# Reading a nanobody interface on a polyketide cyclase/dehydrase, one swap at a time

How does a binder hold a surface that mixes charges of both signs, a few greasy patches and several exposed backbone groups? That is the problem this site poses. An acidic side chain invites a positive partner, but basic side chains nearby repel one, and the small residues between them offer little to grip.

The target is a polyketide cyclase/dehydrase from Sphingobium cloacae, and the binder is a nanobody. Everything said here about structure and binding comes from computer prediction; none of it has been measured.

Target sequence: MAQIEESAELNRNADDAWRAFGAWEAVADWHPMLERVEADGNQPGARRRAYTKDGQEQVERLVSRDEASRSYRYAMVETGLPVENYMAEFRIDAVDADHSKVTWTARFDEIGRKGEGAEAVRGFFEAGVKALASSCPSSGI

Starting binder sequence: QVQLQESGGGLVQAGGSLRLSCAASGSKFPIIVVTWYRQAPGKQREWVATMNVKGRKVYASSVEGRFTLSRDNAKNTVYLQMNSLKPEDTAVYYCNLGDKTDAYWGQGTQVTVSS

Predicted structure:
Amino acid sequence: MAQIEESAELNRNADDAWRAFGAWEAVADWHPMLERVEADGNQPGARRRAYTKDGQEQVERLVSRDEASRSYRYAMVETGLPVENYMAEFRIDAVDADHSKVTWTARFDEIGRKGEGAEAVRGFFEAGVKALASSCPSSGI
Amino acid sequence: QVQLQESGGGLVQAGGSLRLSCAASGSKFPIIVVTWYRQAPGKQREWVATMNVKGRKVYASSVEGRFTLSRDNAKNTVYLQMNSLKPEDTAVYYCNLGDKTDAYWGQGTQVTVSS
């Protein structure tokens, strides 16, 4: 069982960050490794097909969404990654009235070479949370 | 290299409307993502609204229902229509254009809403 956690503080209150980044279908709007996403809904059971800029595809299913905790959880349906039993959570927590923290976690079993699946997932999550932080500049000076 | 020019700011009575423009010029820069920010005196820069490449629009809770994003790709121009303005909307408004980065900023345009 591998476990990945990546986080970043955001210069945006949690409600606005959730509105901007928390939509199931919106992950390609901000994630630098994604070209596009096609989603068939935004409620539990919905699927999204993510297309990476290097030509790979992932199909994921929304397992749960909780507006009160500003979180959603999802599983893999189709993946070329050497992982199975994948479950992830995307969550935005308030830090104070003007700041928030995004946390992206996953648990999964690796198939084949140890560390290969974990390295890929960590790299994807890290790039994502860094891009979110960069999307929330605190000052232009 | 891309240069941005915001315009359309000014003084308006509360309840009034303004339309801000952000015109892009320079090399062959497609408008992919547009984000508006504002900064009031003594406050940190605040996110206002974002429009993605597919035209999905998302707004800060403080402006939703009052502000509307649009763009004209033929003119390399984006717009922020601001209706039902309140004194708390008083700020310098900045546009940011780019592909998931904040590489391009304008000089800002002042919006002042009097009571």
């Amino acid at each position: 069982m591998a476990q990945i956690e990546e986080s970043a503080e955001l210069n945006r209150n949690a409600d606005d960050a959730w509105r901007a980044f928390g939509a199931w279908e919106a992950v390609a709007d901000w994630h630098p490794m994604l070209e596009r996403v096609e989603a068939d809904g935004n409620q539990p059971g919905a699927r999204r097909r993510a297309y990476t800029k290097d030509g790979q595809e992932q199909v994921e299913r929304l397992v749960s969404r909780d507006e009160a905790s500003r979180s959603y959880r999802y599983a893999m349906v189709e993946t070329g990654l050497p992982v199975e039993n994948y479950m992830a959570e995307f969550r935005i927590d308030a830090v104070d009235a003007d700041h928030s923290k995004v946390t992206w976690t996953a648990r999964f079993d690796e198939i084949g070479r140890k560390g290969e699946g974990a390295e890929a997932v960590r790299g994807f999550f890290e790039a994502g949370v860094k891009a979110l932080a960069s999307s929330c500049p605190s000052s232009g000076i | 290299q891309v240069q941005l020019q915001e315009s359309g700011g000014g003084l308006v009575q509360a309840g009034g409307s303004l339309r801000l423009s952000c015109a892009a010029s320079g090399s062959k820069f497609p408008i992919i993502v547009v984000t508006w920010y504002r900064q009031a005196p003594g406050k940190q820069r605040e996110w206002v609204a974002t429009m993605n490449v597919k035209g999905r629009k998302v707004y800060a809770s403080s402006v939703e229902g009052r502000f509307t994003l649009s763009r004209d790709n033929a003119k390399n121009t984006v717009y922020l229509q601001m209706n039902s303005l309140k004194p708390e909307d008083t700020a310098v408004y900045y546009c940011n254009l780019g592909d998931k980065t904040d590489a391009y900023w304008g000089q800002g345009t002042q919006v002042t809403v009097s009571s």

Numbers run straight along each chain, not by an antibody numbering scheme. In the starting model, binder R56 forms a salt bridge with target D29, and binder E64 forms one with target R19. Binder N52 also hydrogen-bonds to D29. The side chain of binder K100 reaches backbone groups of target A28, H31 and L34, though it sits near the like-charged K53. Framework residues Y37, W47 and W105 add aromatic surface. Each round below is judged against the incumbent, the best design so far.

## R56W, Y59L and D102S

I was wondering whether you might tell me if swapping R56 to W, Y59 to L (both in CDR2) and D102 to S (in CDR3) makes this a weaker binder of the target?

Result: Yes, a much weaker binder is predicted, and the starting design stays the incumbent. R56 had its salt bridge with target D29, Y59 a hydrogen bond from its own backbone to target R19, and D102 no lasting contact. With all three changed, the model finds no trustworthy pose, so no new contacts can be read. A likely factor is that tryptophan has no positive charge to offer D29, but the round cannot separate the three swaps.

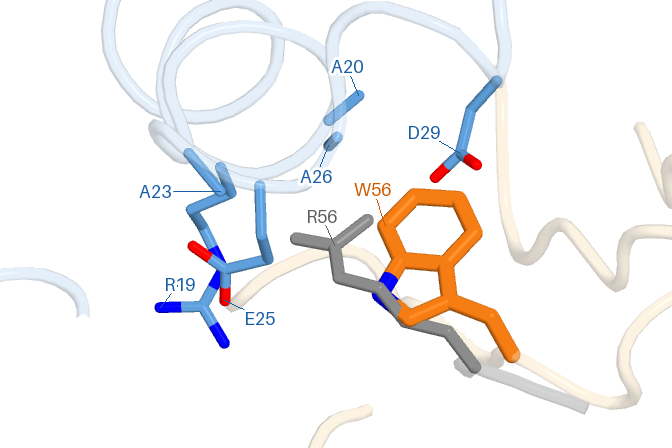
Close-up of R56W laid onto the earlier design's pose, with the old side chain in gray, the new one in orange and target residues R19, A20, A23, E25, A26 and D29 in blue. Each close-up shows one of several predicted models, with close polar atoms joined by dashes; the description keeps to bonds found in a majority of the models.

## N52F and K57I

Predict the direction in which N52F and K57I, both in CDR2, shift affinity for the target.

Result: Upward; affinity is predicted to rise, and both swaps carry forward in a new incumbent. N52 hydrogen-bonded to target D29 and lay against it. F52 gives up the hydrogen bond but still lies against D29. Position 57 has no lasting target contact before or after. Elsewhere, K54 loses its bond to the backbone of V37, and K100 loses its bond to the backbone of A28 and its packing on D29. The contact list alone therefore does not explain the gain. The phenyl ring's larger surface may help, though K57I could share the credit.

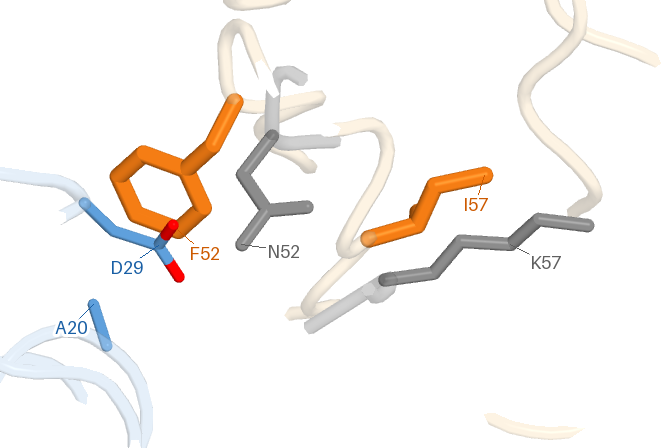
Close-up of N52F and K57I with target residues A20 and D29.

## I32K, K100G and T101V

With respect to the target, would you kindly let me know whether the variant with I32K in CDR1 and K100G and T101V in CDR3 is predicted to improve on the incumbent?

Result: No, a step backward is predicted, and none of the three is kept. In the incumbent, K100 packs against target P32 while sitting near the like-charged K53. Glycine has no side chain, and that contact disappears. Positions 32 and 101 touch nothing steadily in either version. The lost lysine contact is the visible cost, though the other two swaps may contribute.

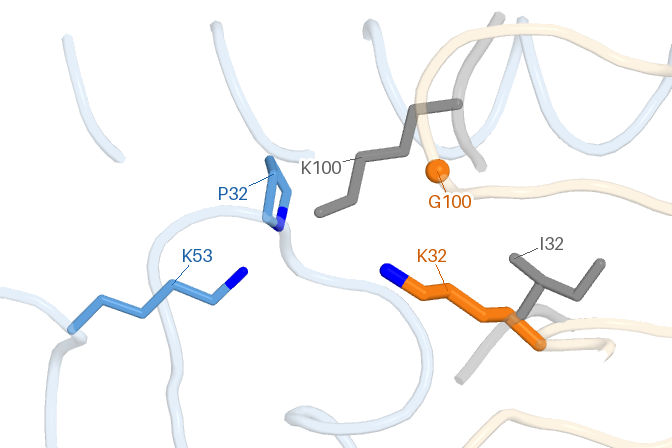
Close-up of K100G and I32K with target residues P32 and K53.

## K100G and A103N

True or false: the variant with K100G and A103N, both in CDR3, would outperform the incumbent in binding the target.

Result: False; it is predicted to underperform, and the incumbent stands. G100 again gives up the packing on target P32, along with the nearness to K53. A103 had no lasting contact, and N103 only grazes target S134. Escaping a like charge does not seem to repay the loss of the lysine side chain, although the pair was tested together.

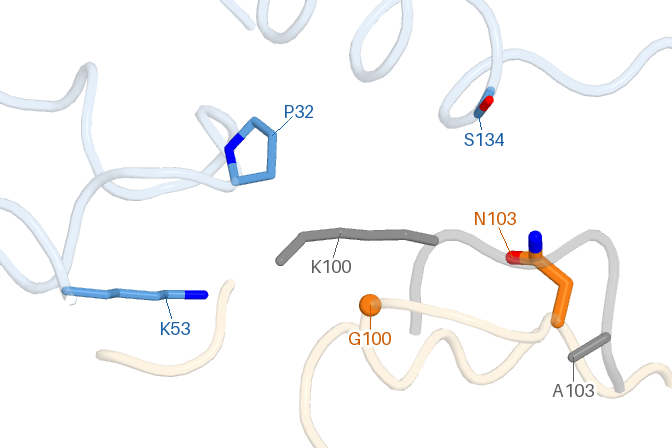
Close-up of K100G and A103N with target residues P32, K53 and S134.

## Y59R

Is binding gained or reduced with Y59R, a single swap in CDR2?

Result: Reduced, according to the prediction, so Y59 stays. The listed contact is the same before and after: the backbone of residue 59 hydrogen-bonds to target R19. That contact cannot explain the drop. One possibility is that arginine brings an unhelpful positive charge into the neighborhood of R19, but the model shows no direct clash.

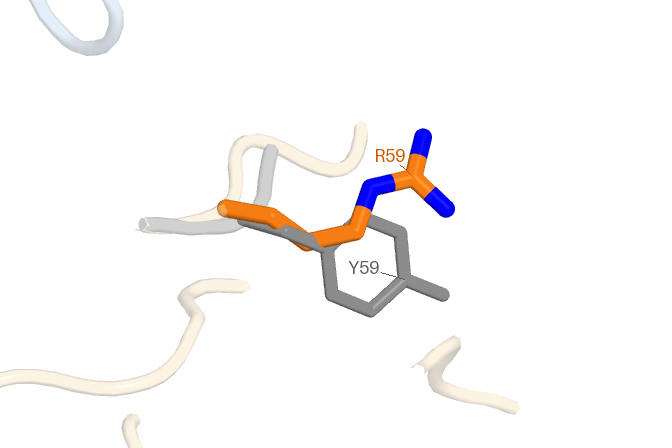
Close-up of Y59R, with no target residue close enough to be drawn.

## I57K and K100G

What do I57K in CDR2 and K100G in CDR3 do to the strength of the complex?

Result: Together they are expected to weaken it greatly, and neither is adopted. I57 had no steady contact with the target, while K100 packed on P32 close to K53. The variant yields no pose worth trusting, so its contacts stay unknown. Losing the lysine at 100 is a plausible part of the harm. I57K restores the starting residue at 57, now beside F52, and its share cannot be separated.

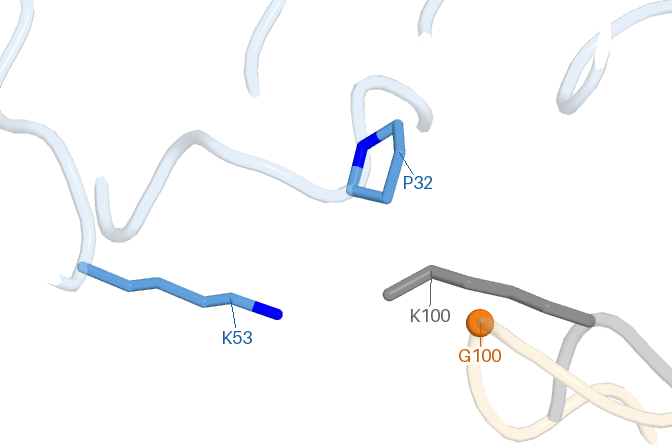
Close-up of K100G with target residues P32 and K53.

## F52R and Y59W

I was wondering whether you might tell me if F52R and Y59W, both in CDR2, make this binder weaker?

Result: Yes, much weaker by prediction, and the incumbent is unchanged. F52 lay against target D29, and the backbone of Y59 bonded to R19. Neither contact can be followed, because no reliable pose emerges. On charge alone, an arginine facing acidic D29 might look attractive. The result suggests that charge does not make up for the missing ring, but Y59W clouds the reading.

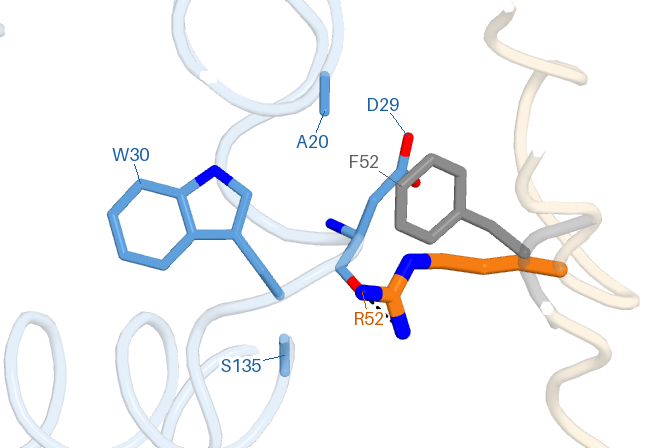
Close-up of F52R with target residues A20, D29, W30 and S135.

## V33L

Predict the direction in which V33L, a swap in CDR1, shifts affinity for the target.

Result: Downward; affinity is predicted to drop, and V33 is retained. V33 makes no lasting contact, whereas L33 packs against target S135. An added contact thus comes with a poorer prediction. Leucine is slightly larger than valine and may crowd its surroundings, but the contacts do not show this.

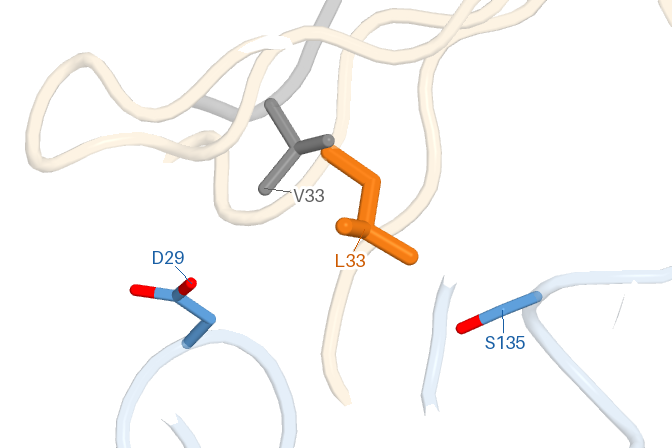
Close-up of V33L with target residues D29 and S135.

## F52L

Would you kindly let me know whether F52L, a lone swap in CDR2, is predicted to be an improvement on the incumbent?

Result: No, a large step backward is predicted, and F52 remains. F52 packs on target D29; with leucine there, the model no longer commits to a pose. Because nothing else changes, the loss belongs to this swap. Leucine is greasy but smaller and has no ring, which suggests that aromatic surface matters here. Nor can it hydrogen-bond through its side chain, as the original N52 did.

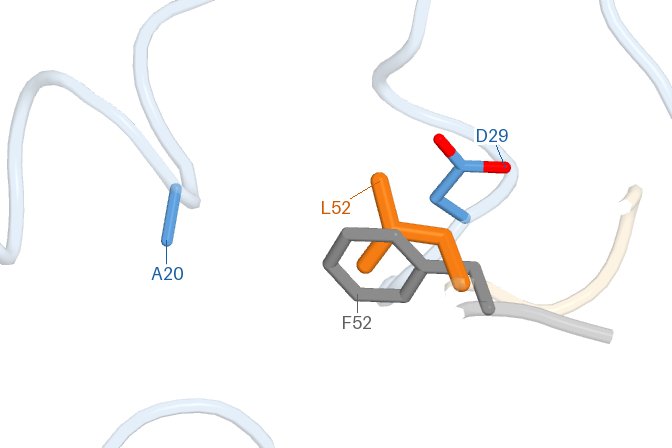
Close-up of F52L laid onto the earlier design's pose, with target residues A20 and D29.

## Y59S and K100D

True or false: the variant with Y59S in CDR2 and K100D in CDR3 would outperform the incumbent in binding the target.

Result: False; the two are predicted to come out about level, and the incumbent is kept. S59 preserves the backbone hydrogen bond to target R19. D100 gives up the packing on P32 and the like-charge approach to K53, and makes only slight contact with S134 and P137. Elsewhere, binder R45 now packs on I141 and E64 on R19. A negative charge may suit this partly basic area well enough to offset the lost lysine contact, but the paired swaps leave that open.

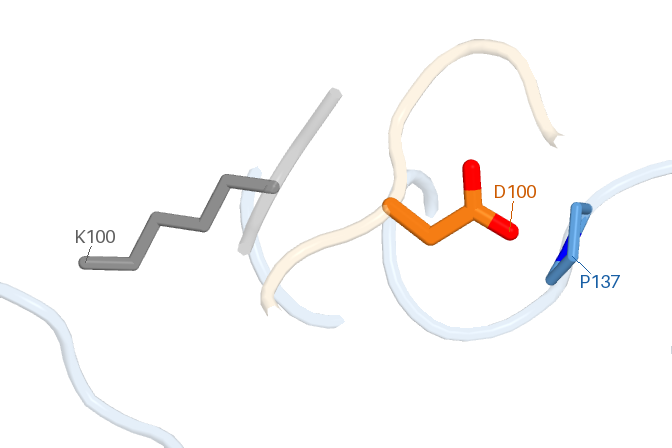
Close-up of K100D, with the old binder laid onto the new pose and target residue P137.

## F29S, V53R and K100G

Is binding gained or reduced with F29S in CDR1, V53R in CDR2 and K100G in CDR3?

Result: Reduced, by prediction, and all three swaps are dropped. Position 29 has no steady contact either way. R53 gains a side-chain hydrogen bond to the backbone of target L34, but it also sits near the positive K53. G100 loses the packing on P32. Repulsion at 53 and the missing lysine at 100 could both contribute, and this round cannot weigh them.

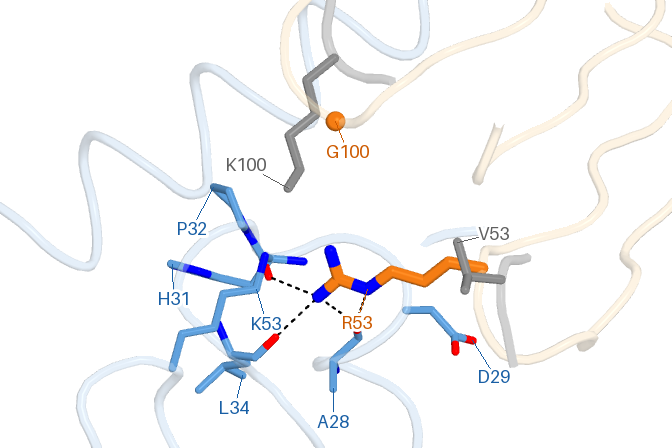
Close-up of V53R and K100G with target residues A28, D29, H31, P32, L34 and K53.

## F29S, I32K and A103N

What do F29S and I32K in CDR1, with A103N in CDR3, do to the strength of the complex?

Result: They are predicted to strengthen it, and all three carry forward in a new incumbent. Residues 29 and 32 contact nothing steadily before or after, and N103 merely grazes target S134. These contacts do not explain the gain. Two of the swaps replace greasy side chains with polar ones where the target offers no greasy partner, which may help, but no single swap can claim the credit. I32K and A103N each appeared earlier beside K100G in a losing variant, which makes K100G the more likely culprit there.

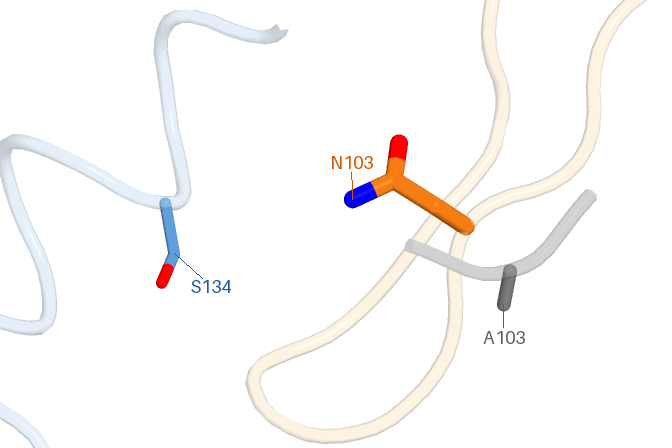
Close-up of A103N with target residue S134.

## R56H

I was wondering whether you might tell me if R56H, a single CDR2 swap, makes this a weaker binder of the target?

Result: Yes, a much weaker binder is predicted, so R56 stays. The arginine packs on target A26 and forms a salt bridge with D29. With histidine, no dependable pose appears, and this time the swap stands alone. Histidine is shorter and usually mostly uncharged at neutral pH, so it is probably a poor substitute for arginine opposite an acid.

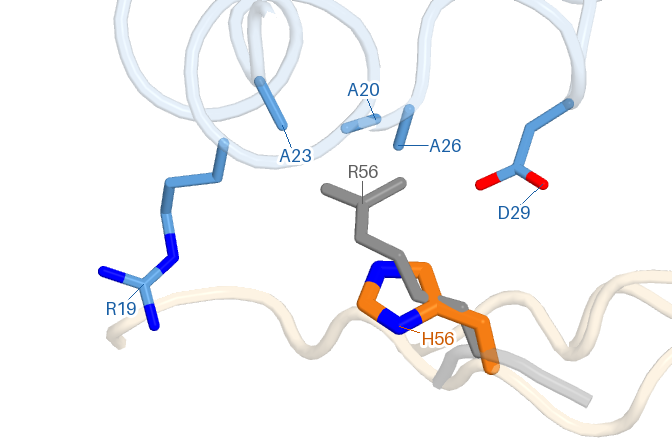
Close-up of R56H laid onto the earlier design's pose, with target residues R19, A20, A23, A26 and D29.

## F52R and K54Y

Predict the direction in which F52R and K54Y, both in CDR2, shift affinity for the target.

Result: Sharply downward, according to the model, and the incumbent holds. F52 packs on target F21 and D29, while K54 makes only light contact with D29, E35 and R36. The changed binder gets no convincing pose. Losing the ring at 52 is a plausible cause, in line with F52L, but the effect of K54Y cannot be isolated.

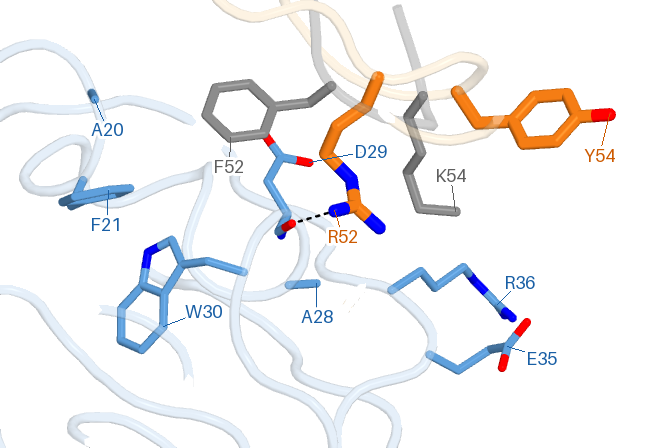
Close-up of F52R and K54Y with target residues A20, F21, A28, D29, W30, E35 and R36.

## R56D, V58Y and Y59S

Would you kindly let me know whether the variant with R56D, V58Y and Y59S, all in CDR2, is predicted to improve on the incumbent?

Result: No, a large step backward is expected, and nothing is carried over. R56 had its salt bridge with target D29 and its packing on A26, V58 packed on A20, and the backbone of Y59 bonded to R19. No usable pose remains to show what replaces them. R56D puts an acid where the target already has one, so repulsion is a reasonable suspect. The bulkier Y58 may add to the trouble.

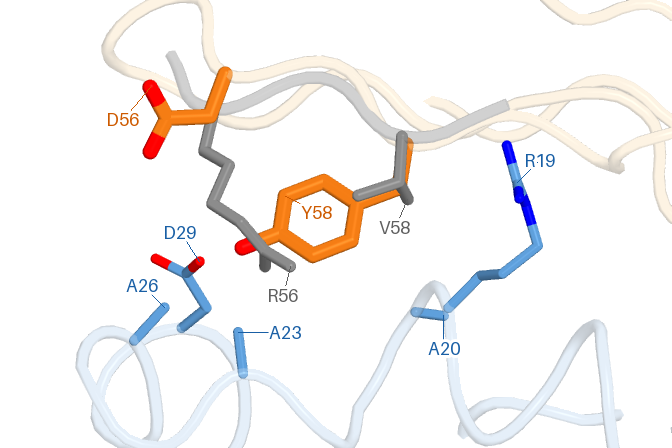
Close-up of R56D and V58Y laid onto the earlier design's pose, with target residues R19, A20, A23, A26 and D29.

## V58G, Y59Q and K100R

True or false: the variant with V58G and Y59Q in CDR2 and K100R in CDR3 would outperform the incumbent in binding the target.

Result: False; it is predicted to fall far short, and the incumbent is untouched. G58 loses V58's packing on target A20, while Q59 keeps the backbone bond to R19. R100 loses the lysine's hydrogen bond to the backbone of H31 and its packing on P32, yet stays near K53. Keeping the positive charge at 100 apparently does not preserve what lysine does there. The loss at 58 may matter too.

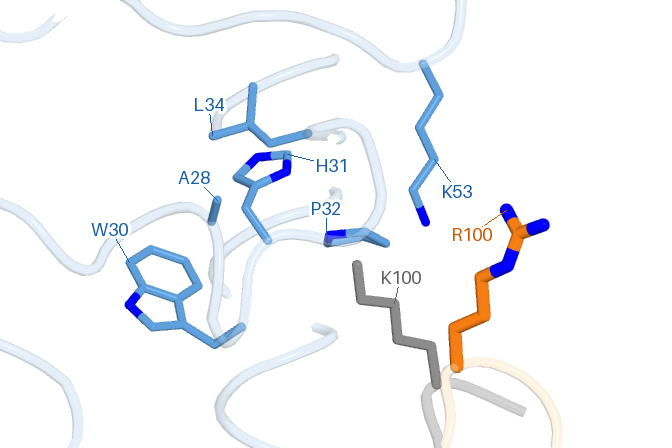
Close-up of K100R with target residues A28, W30, H31, P32, L34 and K53.

## K54S

Is binding gained or reduced with K54S, a single swap in CDR2?

Result: Gained, by prediction, and S54 joins the incumbent. K54 only brushed target D29, E35 and R36, whereas S54 hydrogen-bonds to D29. Elsewhere, the side chain of Y37 now bonds to the backbone of S135, the side chain of K100 to the backbone of L34, and the backbone of S61 to D16. A small polar residue seems to suit this spot better than a long charged one, even beside an acid.

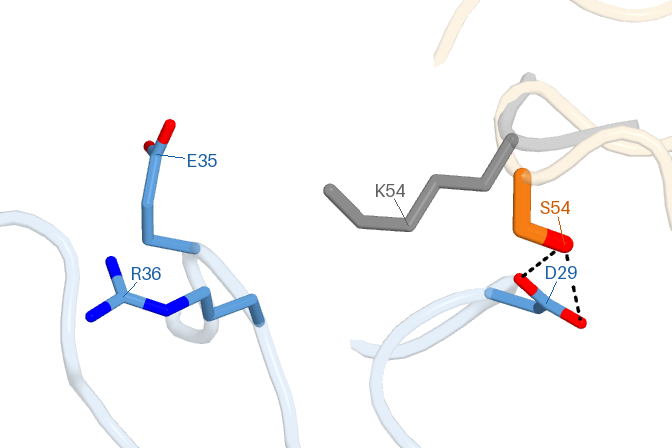
Close-up of K54S with target residues D29, E35 and R36.

## K32L and S54K

What do K32L in CDR1 and S54K in CDR2 do to the strength of the complex?

Result: They are predicted to weaken it greatly, and the incumbent stays in place. Residue 32 has no steady contact in either form. K54 loses the serine's hydrogen bond to target D29 and only skims E35. K100 also loses its bonds to the backbone of A28 and H31 and its packing on H31. New packing by Q44 on D98, F52 on F21 and R56 on D29 does not compensate. The harm fits the gain seen with K54S alone, but K32L may add to it.

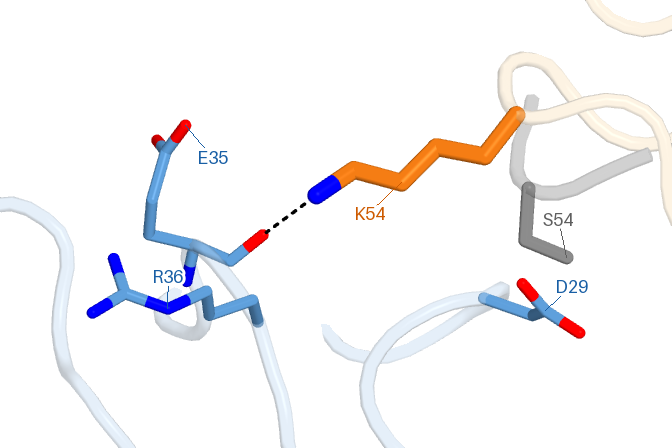
Close-up of S54K with target residues D29, E35 and R36.

## Which design stands at the end, and what does this target want?

The best design is the incumbent that gained K54S. It carries F29S, I32K, N52F, K54S, K57I and A103N, and is predicted to bind far better than the starting design.

Final binder sequence: QVQLQESGGGLVQAGGSLRLSCAASGSKSPIKVVTWYRQAPGKQREWVATMFVSGRIVYASSVEGRFTLSRDNAKNTVYLQMNSLKPEDTAVYYCNLGDKTDNYWGQGTQVTVSS

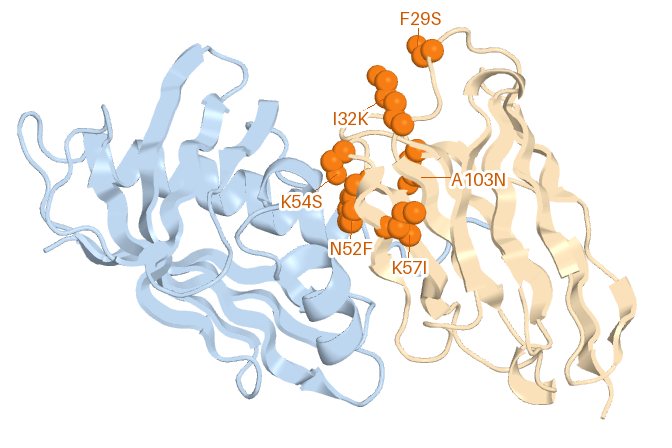
The whole final complex, with the target in pale blue, the binder in pale orange and the side chains that differ from the start as orange spheres.

The predictions favor building around target D29. Position 56 wants arginine, which pairs with that acid: histidine alone was costly, and tryptophan and aspartate failed in company. Position 52 favors phenylalanine. Leucine alone fared far worse, and arginine failed in both of its combinations. Position 54 favors a small polar serine over lysine.

At position 100, lysine is the safest choice. Its side chain reaches the backbone of A28, H31 and L34 and packs on W30, H31 and P32, despite nearby K53. Glycine lost in every combination and arginine in its only one, while aspartate held level beside Y59S. Position 58 probably wants a modest greasy residue such as valine against A20, though its swaps never came alone.

At 59, the backbone contact with R19 survives several side chains, but arginine is best avoided. At 33, valine is preferred to leucine. Polar residues at 29, 32 and 103 look acceptable and perhaps helpful, as does isoleucine at 57, but these were never tested singly.

The framework was not varied, so its lessons rest on contacts alone. E64 pairs with R19, W47 covers R12, D16 and A20, Y37 and W105 pack on P137, and R45 and Y94 meet I141. Keeping these is the cautious choice. Above all, the predictions warn against removing the positive charge opposite D29 or the ring beside it, and against counting contacts as proof of strength.